# Fitting a nanobody to a helical surface of RidA

A protein surface that mixes oily and charged side chains poses a chemical problem. Burying the oily groups pays, but stripping water from their polar neighbors costs energy unless the binder supplies new partners. The site considered here is such a surface, a largely helical face of the enamine deaminase RidA (YjgF/YER057c/UK114 family) from Pseudomonadota.

Target sequence: MSEFMVNFIAFNESRDTCQMVLVEGPWDGDIEDHLRGLQDRMFGCLNAALDGQLAAQFPEAKGLNVLIRIDCYDVPRDEVEAFFGRFTDGIAAMSDYSAAGSPYVCQFLFEISFDTVADA

The binder is a nanobody of 117 residues, with this starting sequence: QLQLVESGGGLVQAGGSLRLSCTASGSPFFMGWFRQGPGKEREFVAVIFVLTSGTFYVDSVKGRFTISRDNAKNTLYLQMNSLKSEDTAVYYCAALPDDEDDKTLYWGKGTRVTVSS

Predicted complex (target, then binder):
């Protein structure tokens, strides 16, 4: 069901955070199409966490922090990073996507990395 | 900074339609609609991202409401069809500016929608 919305589900060592990992790239040269796809996947993750779909598949995720982590390769970094920053600013401003009062999500966290295979 | 002016609210019978408009003075990164029903918290309805034209809706309005934008007029629309009494609310336009240094979500004054049975 959610295989292509996230690439991996992982838990950190302390088991207080469920990571929804999205692997992005390579892009096809159309930045607007790429960003639209990224946006769709990120909203999909947010909605699945808040409406309980994540917890239904992974019961130990219930009530944890949810980290939406984007691992990018072969994408235009400046454009993607700027979009990600503004997107996460927008999410933080919207009350419905805050985790306050949720039985499923403690808080949302966001990370983005570029060329993660060659991580220095 | 953004200024937002809504219009289009009114009284409509259940099953009817309304179209809300919101004109922005500035360059938004995204625009959206939120609503606050009687005795309820303000809730998300729909959003459109300017760069991508990507749209998202709360589940309760999917298939009935359509968010759209006229880029030339810098105007956001919400076409509301098949209205139900639970859609009764004050509808607010909101926008995040396309300015990395401004993280403020700007709000309109709201426009009232009342759906009668």
């Amino acid at each position: 069901m959610s295989e292509f919305m996230v690439n991996f589900i992982a838990f950190n060592e302390s088991r207080d955070t469920c990571q929804m990992v999205l692997v992005e790239g390579p892009w096809d040269g159309d930045i607007e199409d790429h960003l639209r796809g990224l946006q769709d996947r990120m909203f999909g993750c947010l909605n699945a966490a808040l409406d309980g779909q994540l917890a239904a598949q992974f019961p130990e995720a219930k009530g944890l922090n949810v980290l939406i982590r984007i691992d990018c390769y072969d994408v235009p970094r400046d454009e993607v990073e700027a979009f990600f920053g503004r997107f996460t600013d927008g999410i933080a401003a919207m009350s419905d996507y805050s985790a306050a009062g949720s039985p499923y999500v403690c808080q949302f966290l966001f990370e983005i990395s570029f060329d993660t295979v060659a991580d220095a | 900074q953004l200024q937002l002016v809504e219009s289009g609210g009114g009284l409509v019978q259940a099953g009817g339609s309304l179209r809300l408009s919101c004109t922005a003075s500035g360059s938004p990164f995204f625009m959206g609609w939120f609503r606050q029903g009687p005795g309820k918290e303000r809730e998300f309805v729909a959003v459109i991202f300017v760069l991508t034209s990507g749209t998202f809706y709360v589940d309760s309005v999917k298939g009935r409401f359509t968010i759209s934008r006229d880029n030339a007029k810098n105007t956001l629309y919400l076409q509301m069809n098949s209205l139900k009494s639970e859609d009764t609310a004050v509808y607010y336009c909101a926008a995040l500016p396309d300015d990395e240094d401004d993280k403020t979500l700007y709000w309109g004054k709201g426009t009232r929608v009342t759906v009668s049975s």

All the structures and binding outcomes described here come from computation, and none is measured. Numbering runs sequentially along each chain and follows no antibody scheme. Each trial mutates the best design so far and is compared with it. CDR1, CDR2 and CDR3 are the nanobody's variable loops.

## Trial 1: F49Q, T52S and D99W

Combining F49Q and T52S in CDR2 with D99W in CDR3 is computed to be unfavorable. The binder trades a ring for an amide, loses a methyl group and replaces an acid with a large indole. Neither the start nor this variant can be placed reliably on the target, so contacts cannot explain the result.

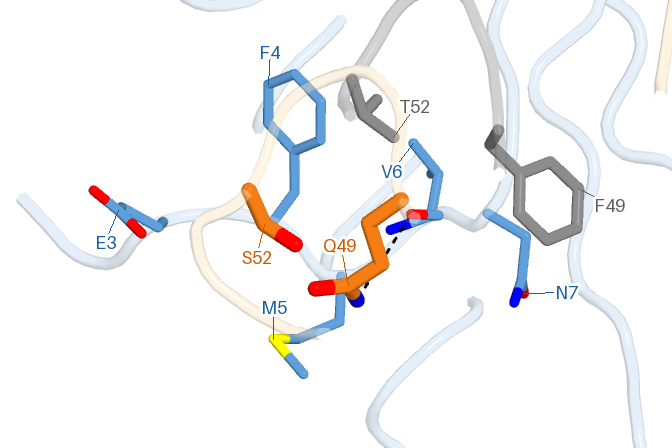
F49Q and T52S near target residues E3 to N7, with the old binder laid onto the new pose, old side chains in gray, new ones in orange and target residues in blue. These views use one predicted model apiece and draw its polar contacts as dashes; some don't hold up in repeat predictions, and the text doesn't count them.

## Trial 2: F29D

On its own, F29D in CDR1 is computed to be unfavorable. The binder's placement remains uncertain. Aspartate is much costlier to bury than phenylalanine, which could matter, although the loss of the ring's particular shape is just as plausible a cause.

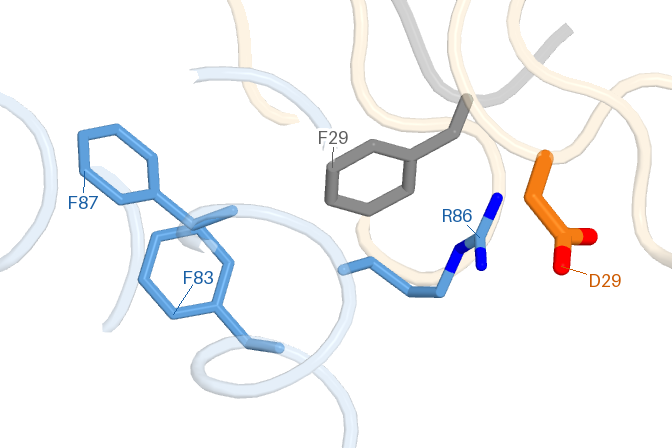
F29D beside target residues F83, R86 and F87.

## Trial 3: F29W, F56D and L96V

F29W in CDR1, F56D at the end of CDR2 and L96V in CDR3 are together computed to be unfavorable. One ring grows, another gives way to an acid, and an aliphatic side chain shortens. With no dependable model of the complex, the cause stays open.

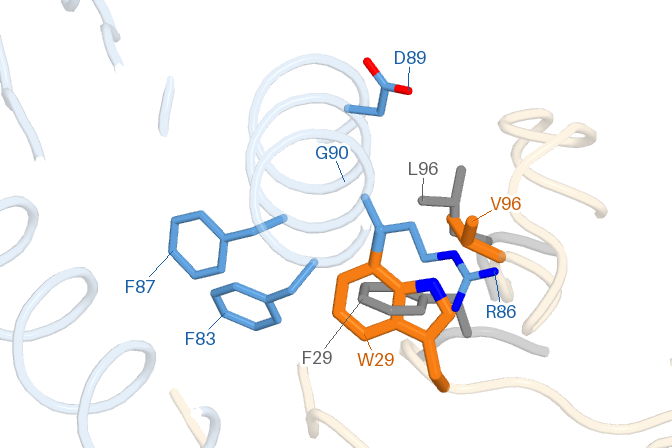
F29W and L96V with target residues F83, R86, F87, D89 and G90.

## Trial 4: F56L, D98W and D102W

The variant carrying F56L, D98W and D102W is also computed to be unfavorable. It removes the ring at binder position 56 and turns two CDR3 acids into tryptophans. The added hydrophobic surface in that loop brings no well-defined binding arrangement.

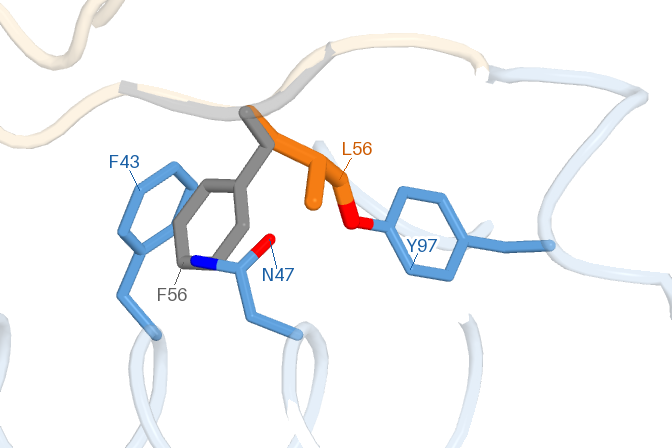
F56L near target residues F43, N47 and Y97, with the old binder laid onto the new pose.

## Trial 5: E100Y

The CDR3 mutation E100Y is computed to be about neutral. Exchanging a negative charge for an aromatic ring leaves the binder's position on the target unresolved, and the mutation is not kept.

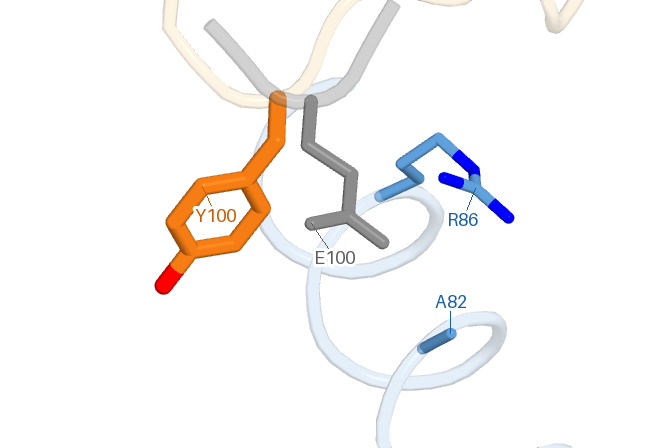
E100Y beside target residues A82 and R86.

## Trial 6: F30W

Enlarging a CDR1 ring through F30W is computed to be unfavorable. The position may have little room for an indole, but there are no trustworthy contacts to confirm this. The start remains the best design so far.

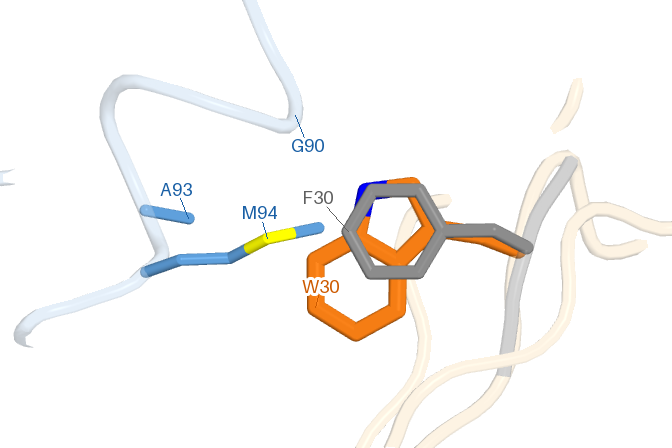
F30W with target residues G90, A93 and M94.

## Trial 7: F30L, L51W and E100P

F30L, L51W and E100P, one in each CDR, are together computed to be favorable. The binder now takes a well-defined place on the target. Its L30 rests against target G90, where the absence of a side chain allows a close approach to the helix. Binder W51 lies against target E32 and L35, while binder P100 only grazes target R86 and D89.

The smaller leucine may fit the helix better, the indole may bury more surface, and proline may stiffen CDR3. The trial cannot separate these effects. All three mutations are carried forward.

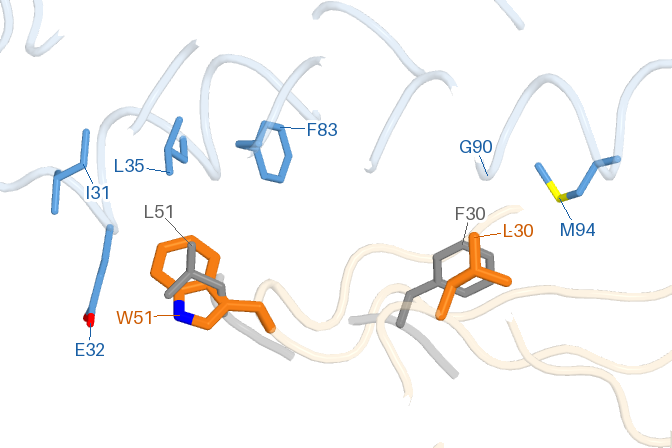
L51W and F30L with target residues I31, E32, L35, F83, G90 and M94.

## Trial 8: T52I

In CDR2, T52I is computed to make little difference. Binder T52 hydrogen-bonds to target Q39 and sits against Q39 and F83. Isoleucine lacks the hydroxyl for that bond, but it keeps the packing, reaches target L35 and makes a backbone hydrogen bond with target R36. Elsewhere, binder D99 loses its backbone hydrogen bond with target R86. Gains and losses seem to cancel, and T52 stays.

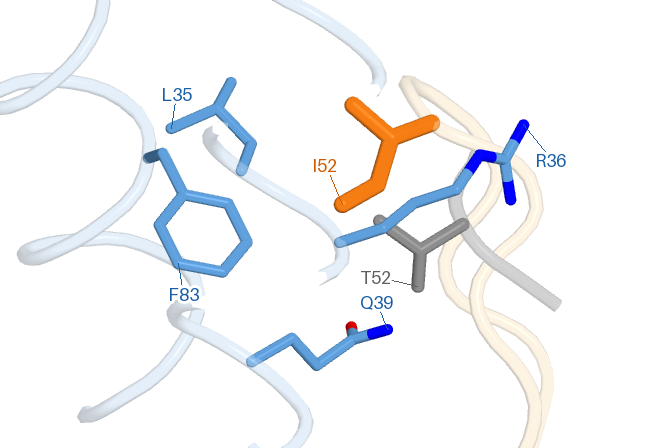
T52I among target residues L35, R36, Q39 and F83.

## Trial 9: F56N

The single mutation F56N is computed to be strongly favorable. The binder's phenylalanine lies against target F43 and N47. Asparagine keeps the F43 contact and adds a hydrogen bond to target Y97.

The wider interface shifts too. Binder F44 gains packing and a backbone hydrogen bond with target D96, and binder F49 meets target Q39. Binder L30, V47 and T52 lose their packing with target G90, M94 and Q39, respectively.

A compact, neutral amide probably suits this partly polar patch and lets the framework settle closer. Aspartate and leucine appear here only in unfavorable combinations, so they offer no clean comparison. N56 is kept.

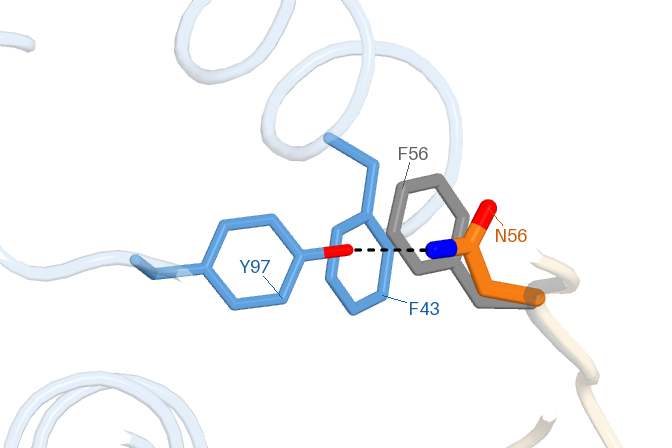
F56N near target residues F43 and Y97, with the old binder laid onto the new pose.

## Trial 10: F49I

F49I, in CDR2, is computed to be favorable. The binder's ring touches target Q39, F43 and F87, whereas isoleucine contacts Q39 and F83. Nearby, binder V47 now reaches target F43. A smaller branched side chain may let the neighbors fit more closely while keeping the patch hydrophobic. I49 joins the best design so far.

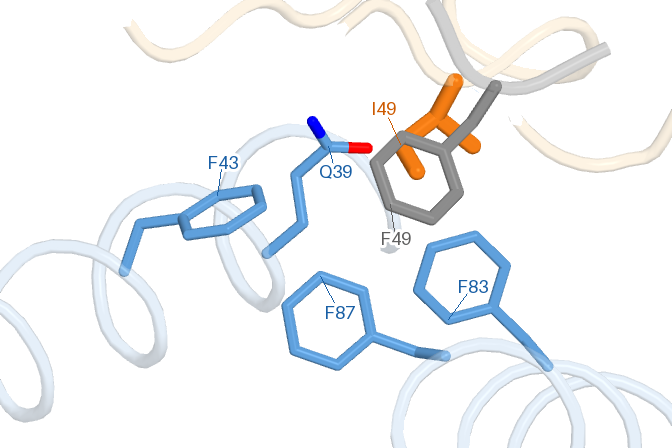
F49I among target residues Q39, F43, F83 and F87.

## Trial 11: W51S, L96F and D102R

Made together, W51S, L96F and D102R are computed to be strongly unfavorable. Binder W51 covers target L35 and F83 at this stage, but serine only brushes E32 and F83. Binder F96 keeps leucine's contacts with target R86 and D89 and adds G90 and A93. Binder R102 retains the backbone hydrogen bond with R86. Elsewhere, binder I49 gains contact with target F43, and binder G54 loses its backbone hydrogen bond with target Q39.

Lost hydrophobic cover at position 51 is a plausible cause, though extra bulk at 96 or a positive charge near target R86 could contribute. New contacts alone do not make a better design.

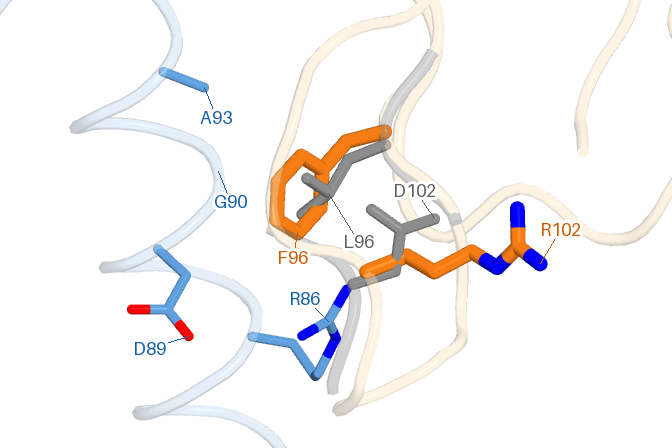
L96F and D102R with target residues R86, D89, G90 and A93.

## Trial 12: I49L, W51L and D102N

The combined effect of I49L, W51L and D102N is computed to be roughly neutral. Binder L49 keeps its contacts with target Q39 and F83 and adds F87. Binder L51 only skims target E32, L35 and F83, and binder N102 preserves the backbone hydrogen bond with target R86.

Tryptophan at 51 is therefore dispensable in this combination, perhaps because leucine remains hydrophobic or because the other mutations compensate. None of the three is kept.

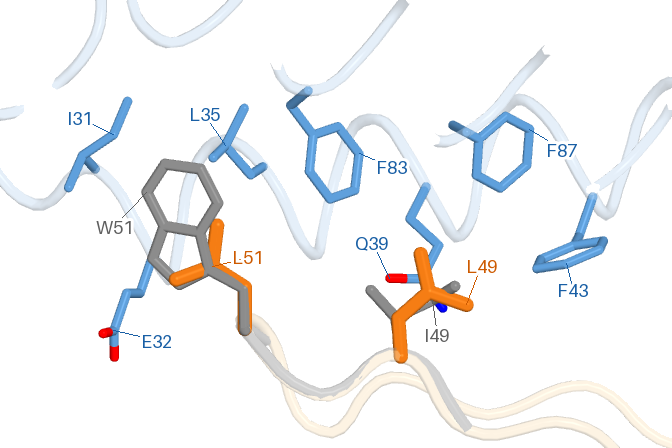
I49L and W51L with target residues including E32, L35, Q39, F83 and F87.

## Trial 13: L96E

Adding a CDR3 charge with L96E is computed to be highly unfavorable. Binder L96 lies against target R86 and D89, and with glutamate the complex no longer has a reliable arrangement. Although an acid might pair with R86, repulsion from D89 and the cost of burying a carboxylate probably outweigh any such gain.

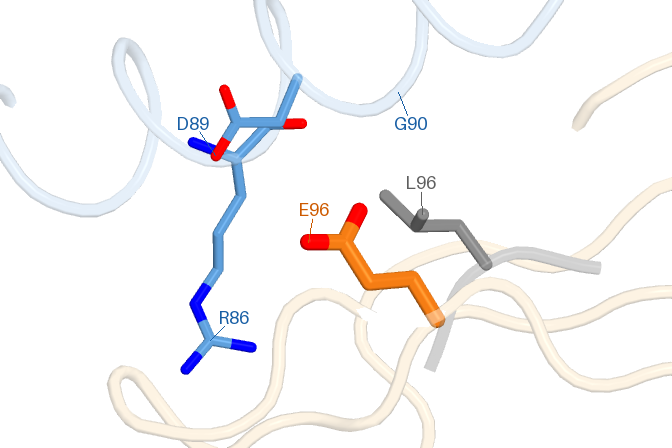
L96E beside target residues R86, D89 and G90.

## Trial 14: F29Q, I49D and D102E

As a set, F29Q, I49D and D102E are computed to be strongly unfavorable. Beforehand, binder F29 nestles against target F83, R86 and F87, binder I49 contacts target Q39 and F83, and binder D102 has a backbone hydrogen bond with R86. The variant cannot be positioned with confidence. Placing polar groups against the target's aromatic patch is a likelier cause than lengthening the acid at 102, but no mutation is isolated.

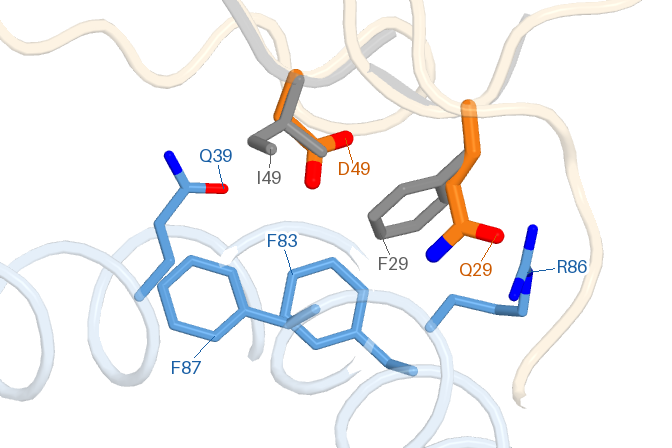
F29Q and I49D near target residues Q39, F83, R86 and F87, with the variant laid onto the earlier design's pose.

## Trial 15: I49F, N56Y and P100E

Two reversions, I49F and P100E, combined with N56Y, are computed to be very unfavorable. Binder F49 exchanges target F83 for F43 and F87. Binder N56, which in the best design so far hydrogen-bonds to target N47 and Y97, gives way to a tyrosine that bonds to Q39 and D40 instead. Binder E100 has only slight contact with target R86.

Binder F29 also loses target F83, and binder G54 loses its bond with target Q39. Binder D59 moves away from the like charge of target D51, without rescuing the design. The result fits the earlier single mutations, which suggest that rings at 49 and 56 are too bulky.

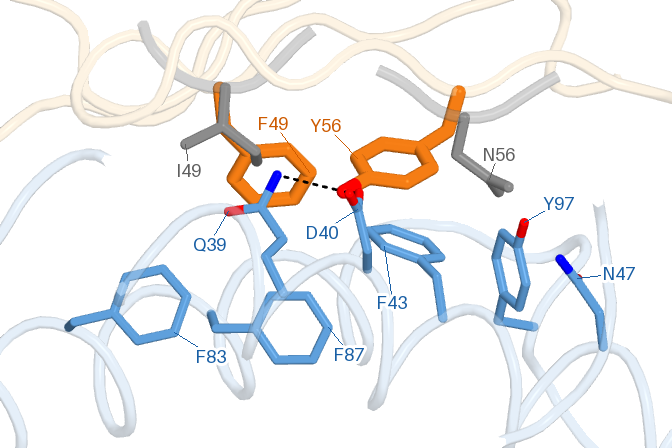
N56Y and I49F with target residues Q39, D40, F43, N47, F83, F87 and Y97.

## Trial 16: W51Y, D98A and P100D

With W51Y, D98A and P100D, the outcome is computed to be strongly unfavorable. Before the change, binder W51 rests on target L35 and F83, while binder D98 and P100 only graze the target around R86. Afterward, the placement is too uncertain to read contacts from. A more polar ring at 51, the loss of proline's rigidity or a new acid near target D89 could each contribute.

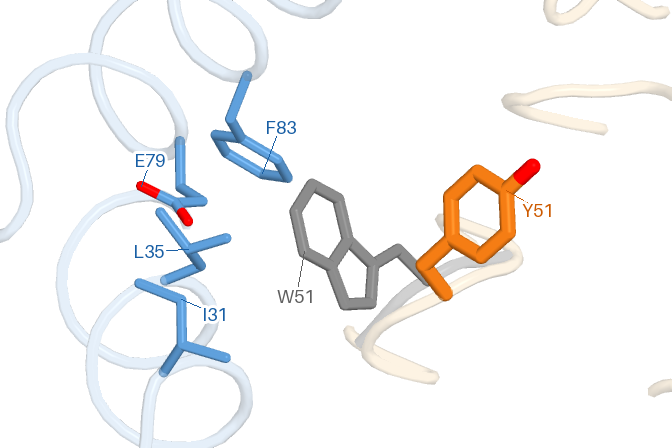
W51Y near target residues I31, L35, E79 and F83, with the variant laid onto the earlier design's pose.

## Trial 17: G54N

G54N, in CDR2, is computed to be strongly unfavorable. The binder's glycine makes a backbone hydrogen bond with target Q39. Asparagine instead leans on Q39 and hydrogen-bonds to target D40 and the backbone of R36, while binder I49 and T52 both lose contact with target F83. The added side chain may displace the loop, giving up hydrophobic packing for hydrogen bonds that water could supply anyway. G54 stays.

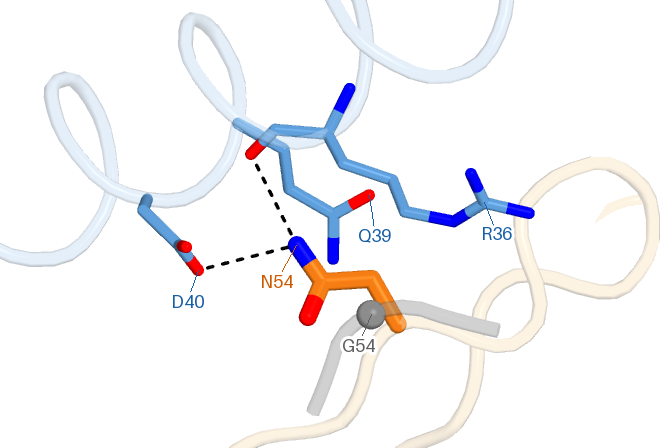
G54N with target residues R36, Q39 and D40.

## The resulting design

The best design overall comes from trial 10 and carries F30L, F49I, L51W, F56N and E100P. Relative to the start, this set is computed to be strongly favorable, and its interface is predicted with confidence.

Final sequence: QLQLVESGGGLVQAGGSLRLSCTASGSPFLMGWFRQGPGKEREFVAVIIVWTSGTNYVDSVKGRFTISRDNAKNTLYLQMNSLKSEDTAVYYCAALPDDPDDKTLYWGKGTRVTVSS

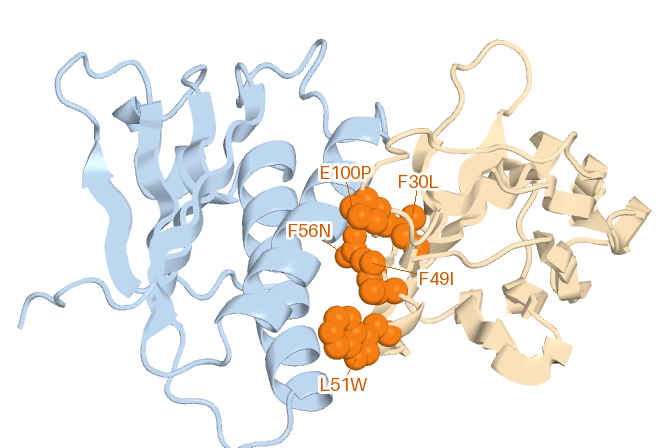
The whole final complex, with the target in pale blue, the binder in pale orange and side chains that differ from the start as orange spheres.

## What this target wants from a binder

The predictions favor well-fitted hydrophobic cover over target L35, F83 and F87. The binder supplies it with phenylalanine at 29, a branched aliphatic residue at 49 and tryptophan at 51, although leucine at 51 is tolerated in one combination. Threonine and isoleucine serve about equally at 52.

At the polar border, the predictions favor small residues: glycine at binder position 54 beside target Q39, and asparagine at 56, touching target F43 and hydrogen-bonding to N47 and Y97.

Around target R86 and D89, they favor leucine over an acid at binder position 96. Binder P97, D99 and D102 make backbone hydrogen bonds with R86, and binder K103 forms a salt bridge with D89. Framework residues F34 and F44 extend the modelled interface to target M94 and D96. Binder L30 and P100 belong to a favorable combination, but their separate value is unknown.

The predictions argue against acids at binder positions 29 and 96, phenylalanine at 49 or 56, and asparagine at 54. Less directly, they disfavor polar replacements at 49 and 51. Throughout, they favor preserving the fit against the target's aromatic patch over adding contacts that disturb it.